# Fitting a nanobody to a HEPN domain

The surface covered by this nanobody was a mostly helical patch of a bacterial HEPN domain-containing protein, where hydrophobic side chains lay among charged ones. All structures and binding outcomes here were predicted by computer rather than measured.

Target sequence: MLQKDQLQELSQLKLKDAKTLLTNNSYDSSFYLCGYAIELALKARICITLQWDGYPSTRKEFQNFNSFKTHDLEILLRLSGIEKKIVMDYILEWSEVINWNPEIRYDPPGTIDKEKAQMMINSTQTILEAI

Starting nanobody: QVQLQESGGGLVQAGGSLRLSCAASGSTSIILVSGWYRQAPGKEREFVATIDDDGDTSYADSVKGRFTISRDNAKNTVYLQMNSLKPEDTAVYYCAVAEMKRDRRYSLKAYWGQGTQVTVSS

Numbering runs sequentially along each chain. Every swap was made in the binder, on the best design so far, called the template. The binder met the target with its framework and its loops CDR1, CDR2 and CDR3.

## Trial 1

Ser58Arg, Met100Tyr and Ser107Arg probably made no real difference to predicted binding. In CDR2, position 58 traded a hydrogen bond to target Asp89 for a salt bridge. In CDR3, Tyr100 hydrogen-bonded to target Glu83 and Arg107 rested against target Glu74. Losses elsewhere, including packing on target Arg78, may have offset these gains. The template stayed.

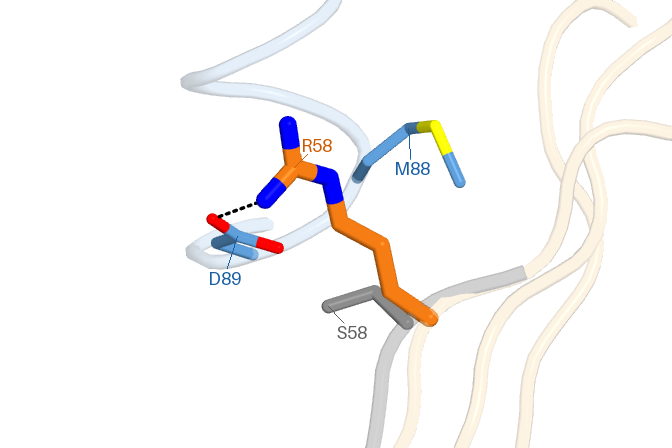
Ser58Arg beside target Met88 and Asp89, with the old side chain gray, the new one orange and target residues blue. Only one of the repeated predictions is pictured each time, with dashes for its possible hydrogen bonds; the text follows the consensus of the predictions, so the two can differ.

## Trial 2

Following Ser58Arg, Lys101Asp and Tyr106Gly, predicted binding fell sharply, and the binder could not be placed reliably. Lys101 had made no lasting contact, whereas Tyr106 had leaned on target Arg78. Since Arg58 had been tolerated before, suspicion fell on the CDR3 swaps.

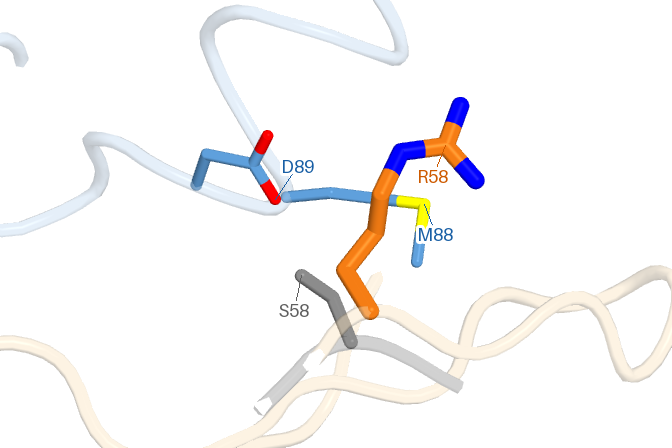
Ser58Arg near target Met88 and Asp89.

## Trial 3

With Thr57Ile, Arg105Pro and Leu108Glu in place, the template remained the far better predicted binder, and no dependable pose emerged. Thr57 had only grazed target Met88. Proline removed the charge paired with target Asp72, while glutamate put an acid where leucine had met target Glu83 and Val87. Either could have hurt.

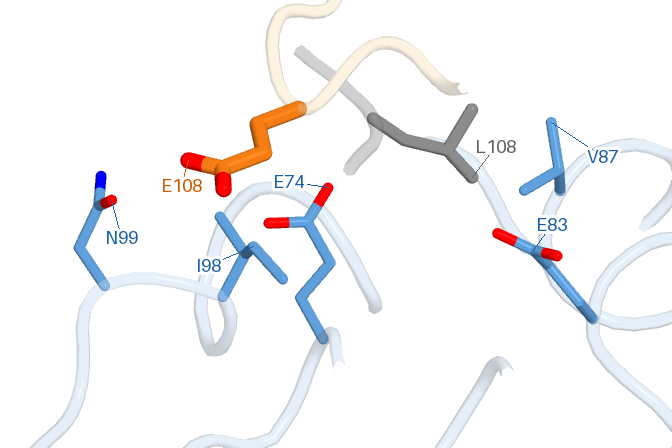
Leu108Glu among target Glu74, Glu83 and Val87.

## Trial 4

Consider Ser107Lys and Leu108Met: predicted affinity rose, and the pair entered the template. Lys107, like the serine, only brushed the target. Where leucine had touched target Glu83 and Val87, methionine reached target Val87, Ile91, Trp94 and Ile98. Its long, flexible chain plausibly suited this hydrophobic patch, though neither swap was tested alone.

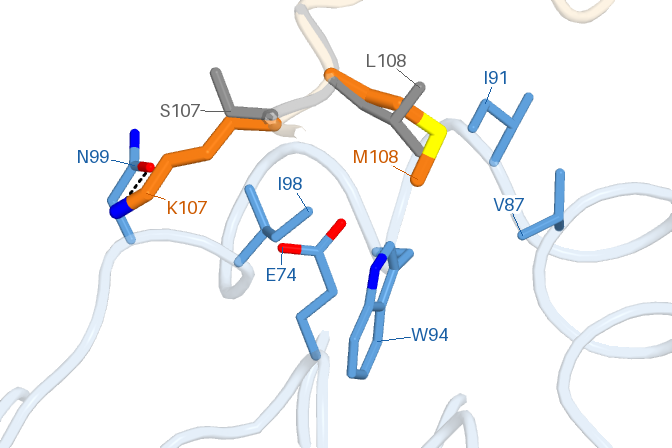
Leu108Met and Ser107Lys near target Glu74, Val87, Ile91 and Trp94, with the old binder laid onto the new pose.

## Trial 5

Relative to the template, Asp52Thr, Ser58Leu and Tyr106Ala made a far poorer predicted binder, with no trustworthy pose. CDR2 gave up the groups that bonded to target Lys84 and Asp89, a possible cause. Tyr106 had by now only skimmed target Glu74.

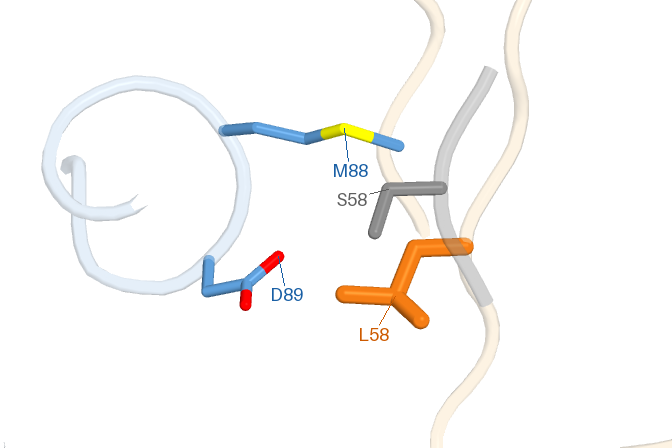
Ser58Leu beside target Met88 and Asp89.

## Trial 6

Asp52Tyr and Tyr106Gln were predicted to impair binding. Tyr52 lay against target Lys84 and Met88 but could not keep aspartate's salt bridge to the lysine. Binder Asp54 took up that pairing and Gln106 met target Asn99, apparently without making up the loss.

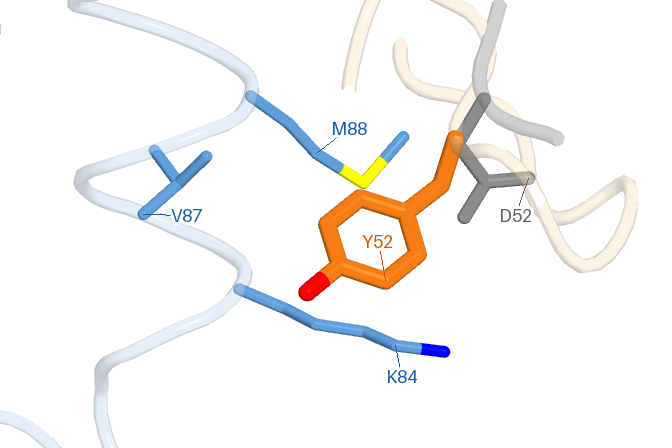
Asp52Tyr with target Lys84, Val87 and Met88.

## Trial 7

After Ser58Thr and Tyr106Leu, modelled binding was greatly reduced and the pose uncertain. Threonine keeps a hydroxyl like the one bonded to target Asp89, and Tyr106 had made little contact, so the contacts did not explain so large a drop.

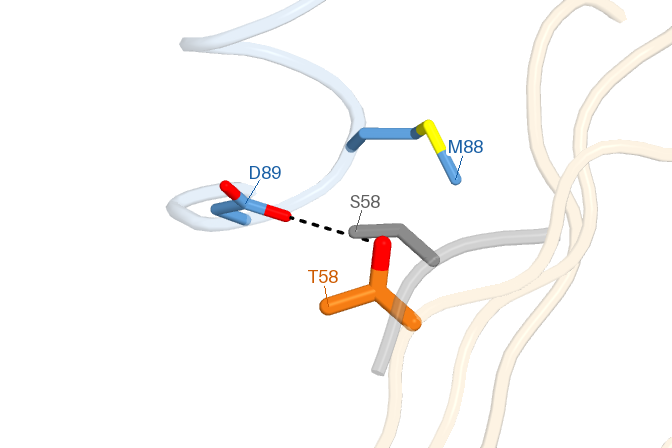
Ser58Thr next to target Met88 and Asp89.

## Trial 8

Once Val33Leu, Asp52Tyr and Asp56Trp went in, the template was predicted to bind far better than the variant, which lacked a reliable pose. Val33 in CDR1 had lightly touched target Val87 and Met88. The aspartates had formed salt bridges with target Lys84, so aromatic replacements may have left that charge poorly matched.

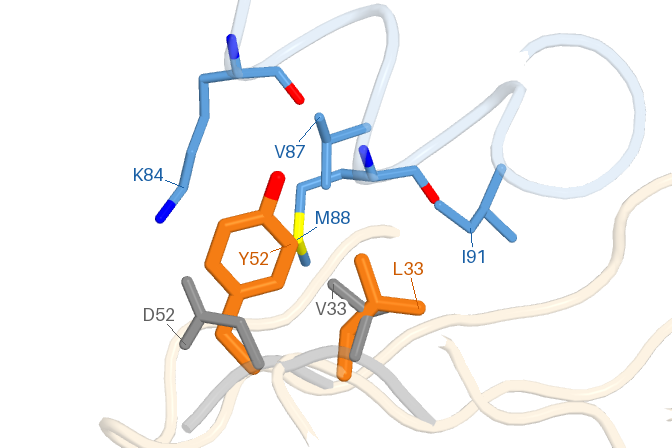
Asp52Tyr and Val33Leu near target Lys84, Val87 and Met88, with the variant laid onto the template's pose.

## Trial 9

Take Thr28Gly, Tyr106Gly and Met108Leu: computed affinity dropped steeply. Position 28 stayed off the interface and position 106 at its edge. Leu108 held target Val87 but lost methionine's reach to target Ile91, Trp94 and Ile98. That probably contributed, though the glycines could also have loosened their loops.

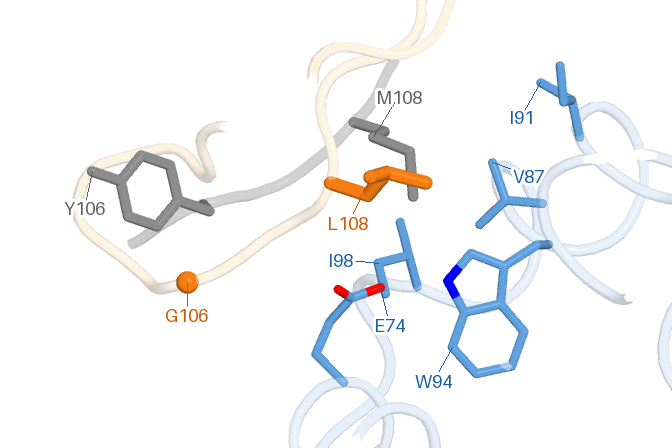
Met108Leu and Tyr106Gly with target Glu74, Val87, Ile91, Trp94 and Ile98.

## Trial 10

Against the template, Asp52Leu, Ser58Asp and Ala110Ser gave a much weaker predicted binder. Leu52 lost the salt bridge to target Lys84, and Asp58 set a negative charge beside target Asp89. These changes seemingly outweighed a new hydrogen bond from Ser110 to target Ser95.

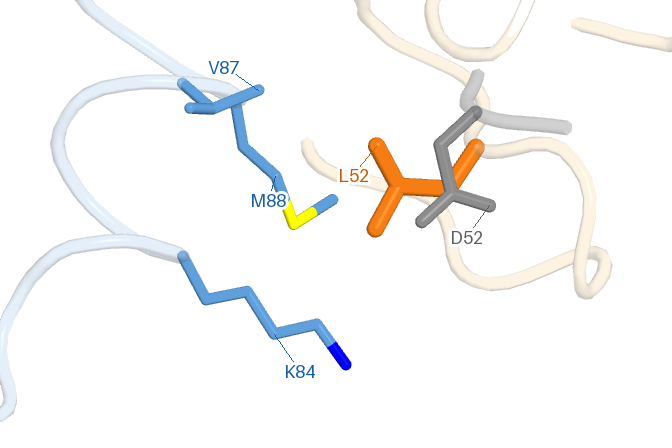
Asp52Leu beside target Lys84, Val87 and Met88.

## Trial 11

Ile51Arg, Ser58Tyr and Tyr106Phe were expected to impair binding severely, and yielded no convincing pose. Ile51 and Tyr106 had hardly met the target. A ring at position 58 may have fitted poorly where serine had nestled against target Met88 and Asp89.

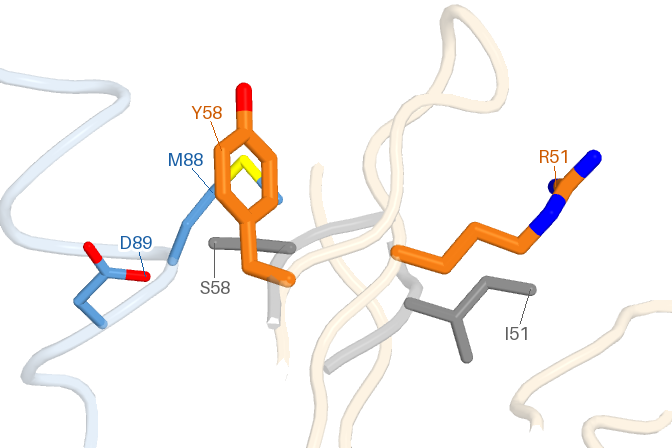
Ser58Tyr and Ile51Arg near target Met88 and Asp89.

## Trial 12

Following Lys107Arg and Met108Gln, predicted binding was much reduced and the binder's placement unclear. Arginine preserved the charge at a lightly engaged position. The likelier problem was glutamine, which offered a polar amide to the hydrophobic patch around target Trp94.

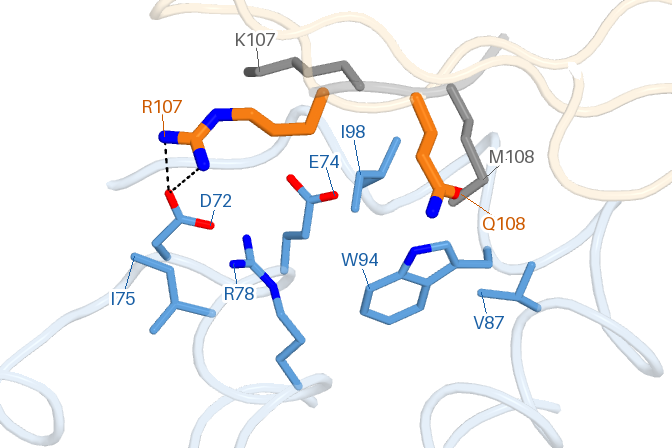
Lys107Arg and Met108Gln among target Glu74, Val87, Trp94 and Ile98.

## Trial 13

When Ala98Leu, Arg105Asn and Ala110Ser went ahead, the variant was predicted to outperform the template, and replaced it. Binder position 98 shifted its packing from target Ile91 to Val87, while Ser110 remained peripheral. Asn105 surrendered the salt bridge to target Asp72, but Lys107 gained one with target Glu74, and Tyr106's backbone bonded to target Arg78. CDR3 may have settled better as a whole.

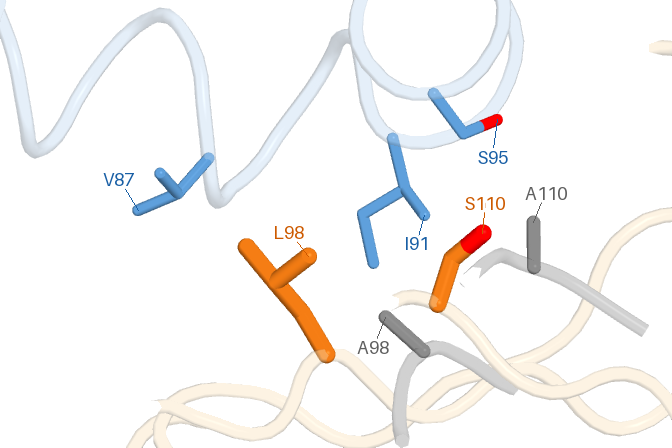
Ala98Leu and Ala110Ser with target Val87, Ile91 and Ser95.

## Trial 14

Consider Ile30Asp, Leu32Tyr and Ser110Ala: predicted affinity rose greatly, and all three were carried forward. In CDR1, Leu32 had made no stable contact, but tyrosine covered target Glu83 and Val87 and hydrogen-bonded to the glutamate. Positions 30 and 110 made little or no contact, so Tyr32 was a plausible but unproven cause. Meanwhile, binder Asp56 let go of target Lys84.

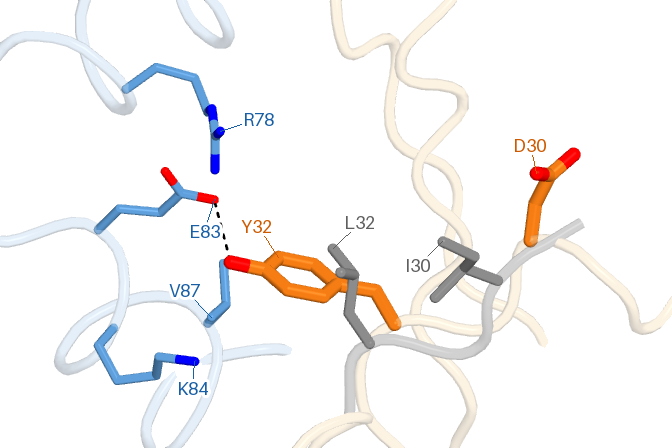
Leu32Tyr and Ile30Asp with target Arg78, Glu83, Lys84 and Val87.

## Trial 15

Compared with the template, Thr50Asp, Thr57Lys and Ser58Pro produced a far poorer predicted binder without a credible pose. Thr57 had been marginal, but Thr50 had hydrogen-bonded to the backbone of target Met88, and Ser58 to target Asp89. New charges and a rigid proline could have disrupted that close fit.

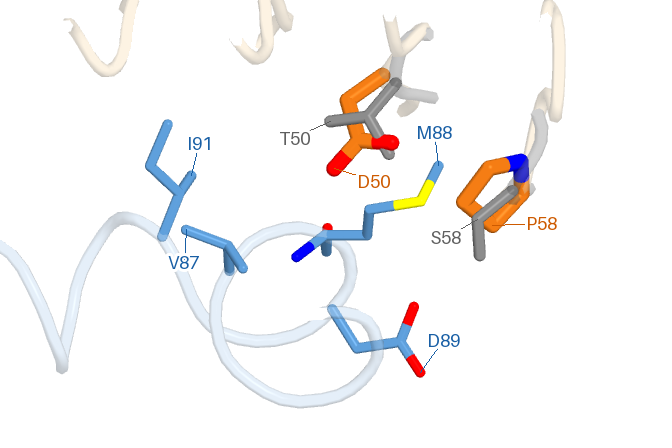
Thr50Asp and Ser58Pro near target Met88 and Asp89.

## Trial 16

Thr50Lys, Ile51Phe and Asp56Asn were predicted to weaken binding drastically, leaving the pose unresolved. Ile51 and Asp56 had only grazed target Met88. Thr50 had sat snugly against it, so a long, charged lysine may not have fitted.

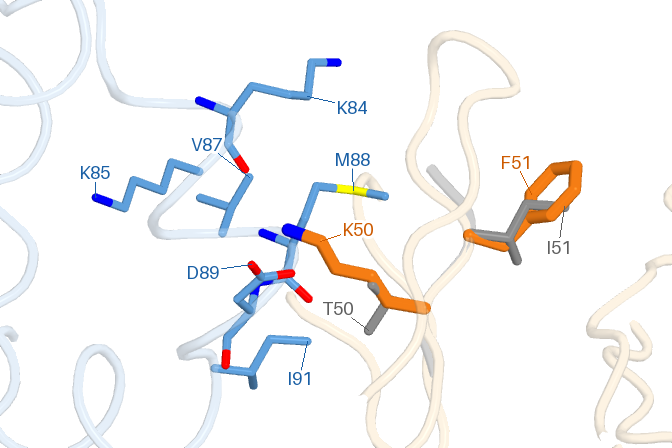
Thr50Lys and Ile51Phe near target Val87, Met88 and Asp89, with the variant laid onto the template's pose.

## Trial 17

Following Tyr32Asp and Asn105Arg, computed binding was reduced. Asp32 lost tyrosine's hold on target Glu83 and Val87, perhaps repelled by the glutamate. Arg105 did not recover its earlier salt bridge to target Asp72, and Lys107 lost its own to target Glu74.

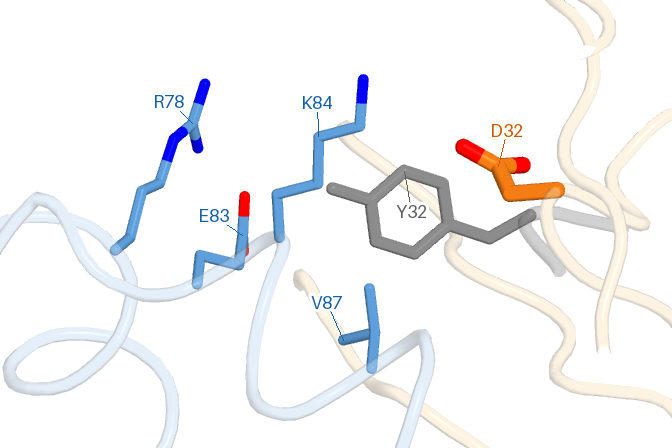
Tyr32Asp with target Arg78, Glu83, Lys84 and Val87.

## Trial 18

With Ser58Arg and Met100His introduced, the template remained the better predicted binder. Arg58 again replaced a hydrogen bond to target Asp89 with a salt bridge, while His100 lost methionine's faint contacts. Lys107 parted from target Glu74 and Met108 from target Trp94, suggesting a disturbed CDR3.

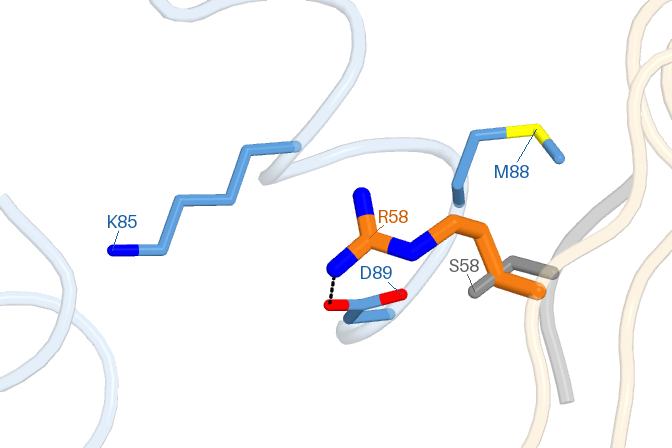
Ser58Arg beside target Lys85, Met88 and Asp89.

## What this target wants

The best design came from trial 14 and was predicted to bind far better than the start, with a confidently modelled interface. It carried Ile30Asp, Leu32Tyr, Ala98Leu, Arg105Asn, Ser107Lys and Leu108Met.

Final sequence: QVQLQESGGGLVQAGGSLRLSCAASGSTSDIYVSGWYRQAPGKEREFVATIDDDGDTSYADSVKGRFTISRDNAKNTVYLQMNSLKPEDTAVYYCAVLEMKRDRNYKMKAYWGQGTQVTVSS

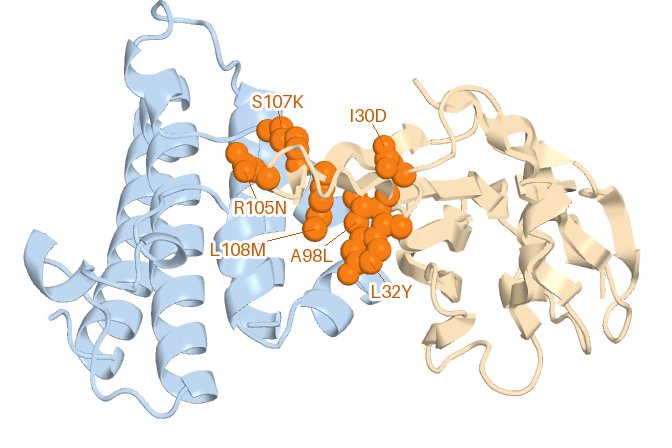
The final complex, with the target pale blue, the binder pale orange and side chains that differ from the start as orange spheres.

Because swaps came in groups, individual preferences remain inferences. The predictions favored hydrophobic cover for target Val87, Ile91 and Trp94, supplied between them by binder Val33, Leu98 and a flexible Met108. They also favored a ring with a hydrogen-bond donor at binder position 32, facing target Glu83. Framework residues Tyr37, Arg45, Phe47 and Trp112, never varied, covered the target from Asp89 to Leu92.

Around that core, the favored binder offered an acidic Asp52 to target Lys84, a basic Lys107 to target Glu74 and an aromatic Tyr106 to target Arg78. Its small, hydroxyl-bearing Thr50 and Ser58 fitted against target Met88 and Asp89.

The predictions argued against polar side chains at binder position 108, charges at 50, acids at 32 or 58, and replacing Asp52 or Tyr106. An added salt bridge did not guarantee better predicted binding when contacts elsewhere slipped.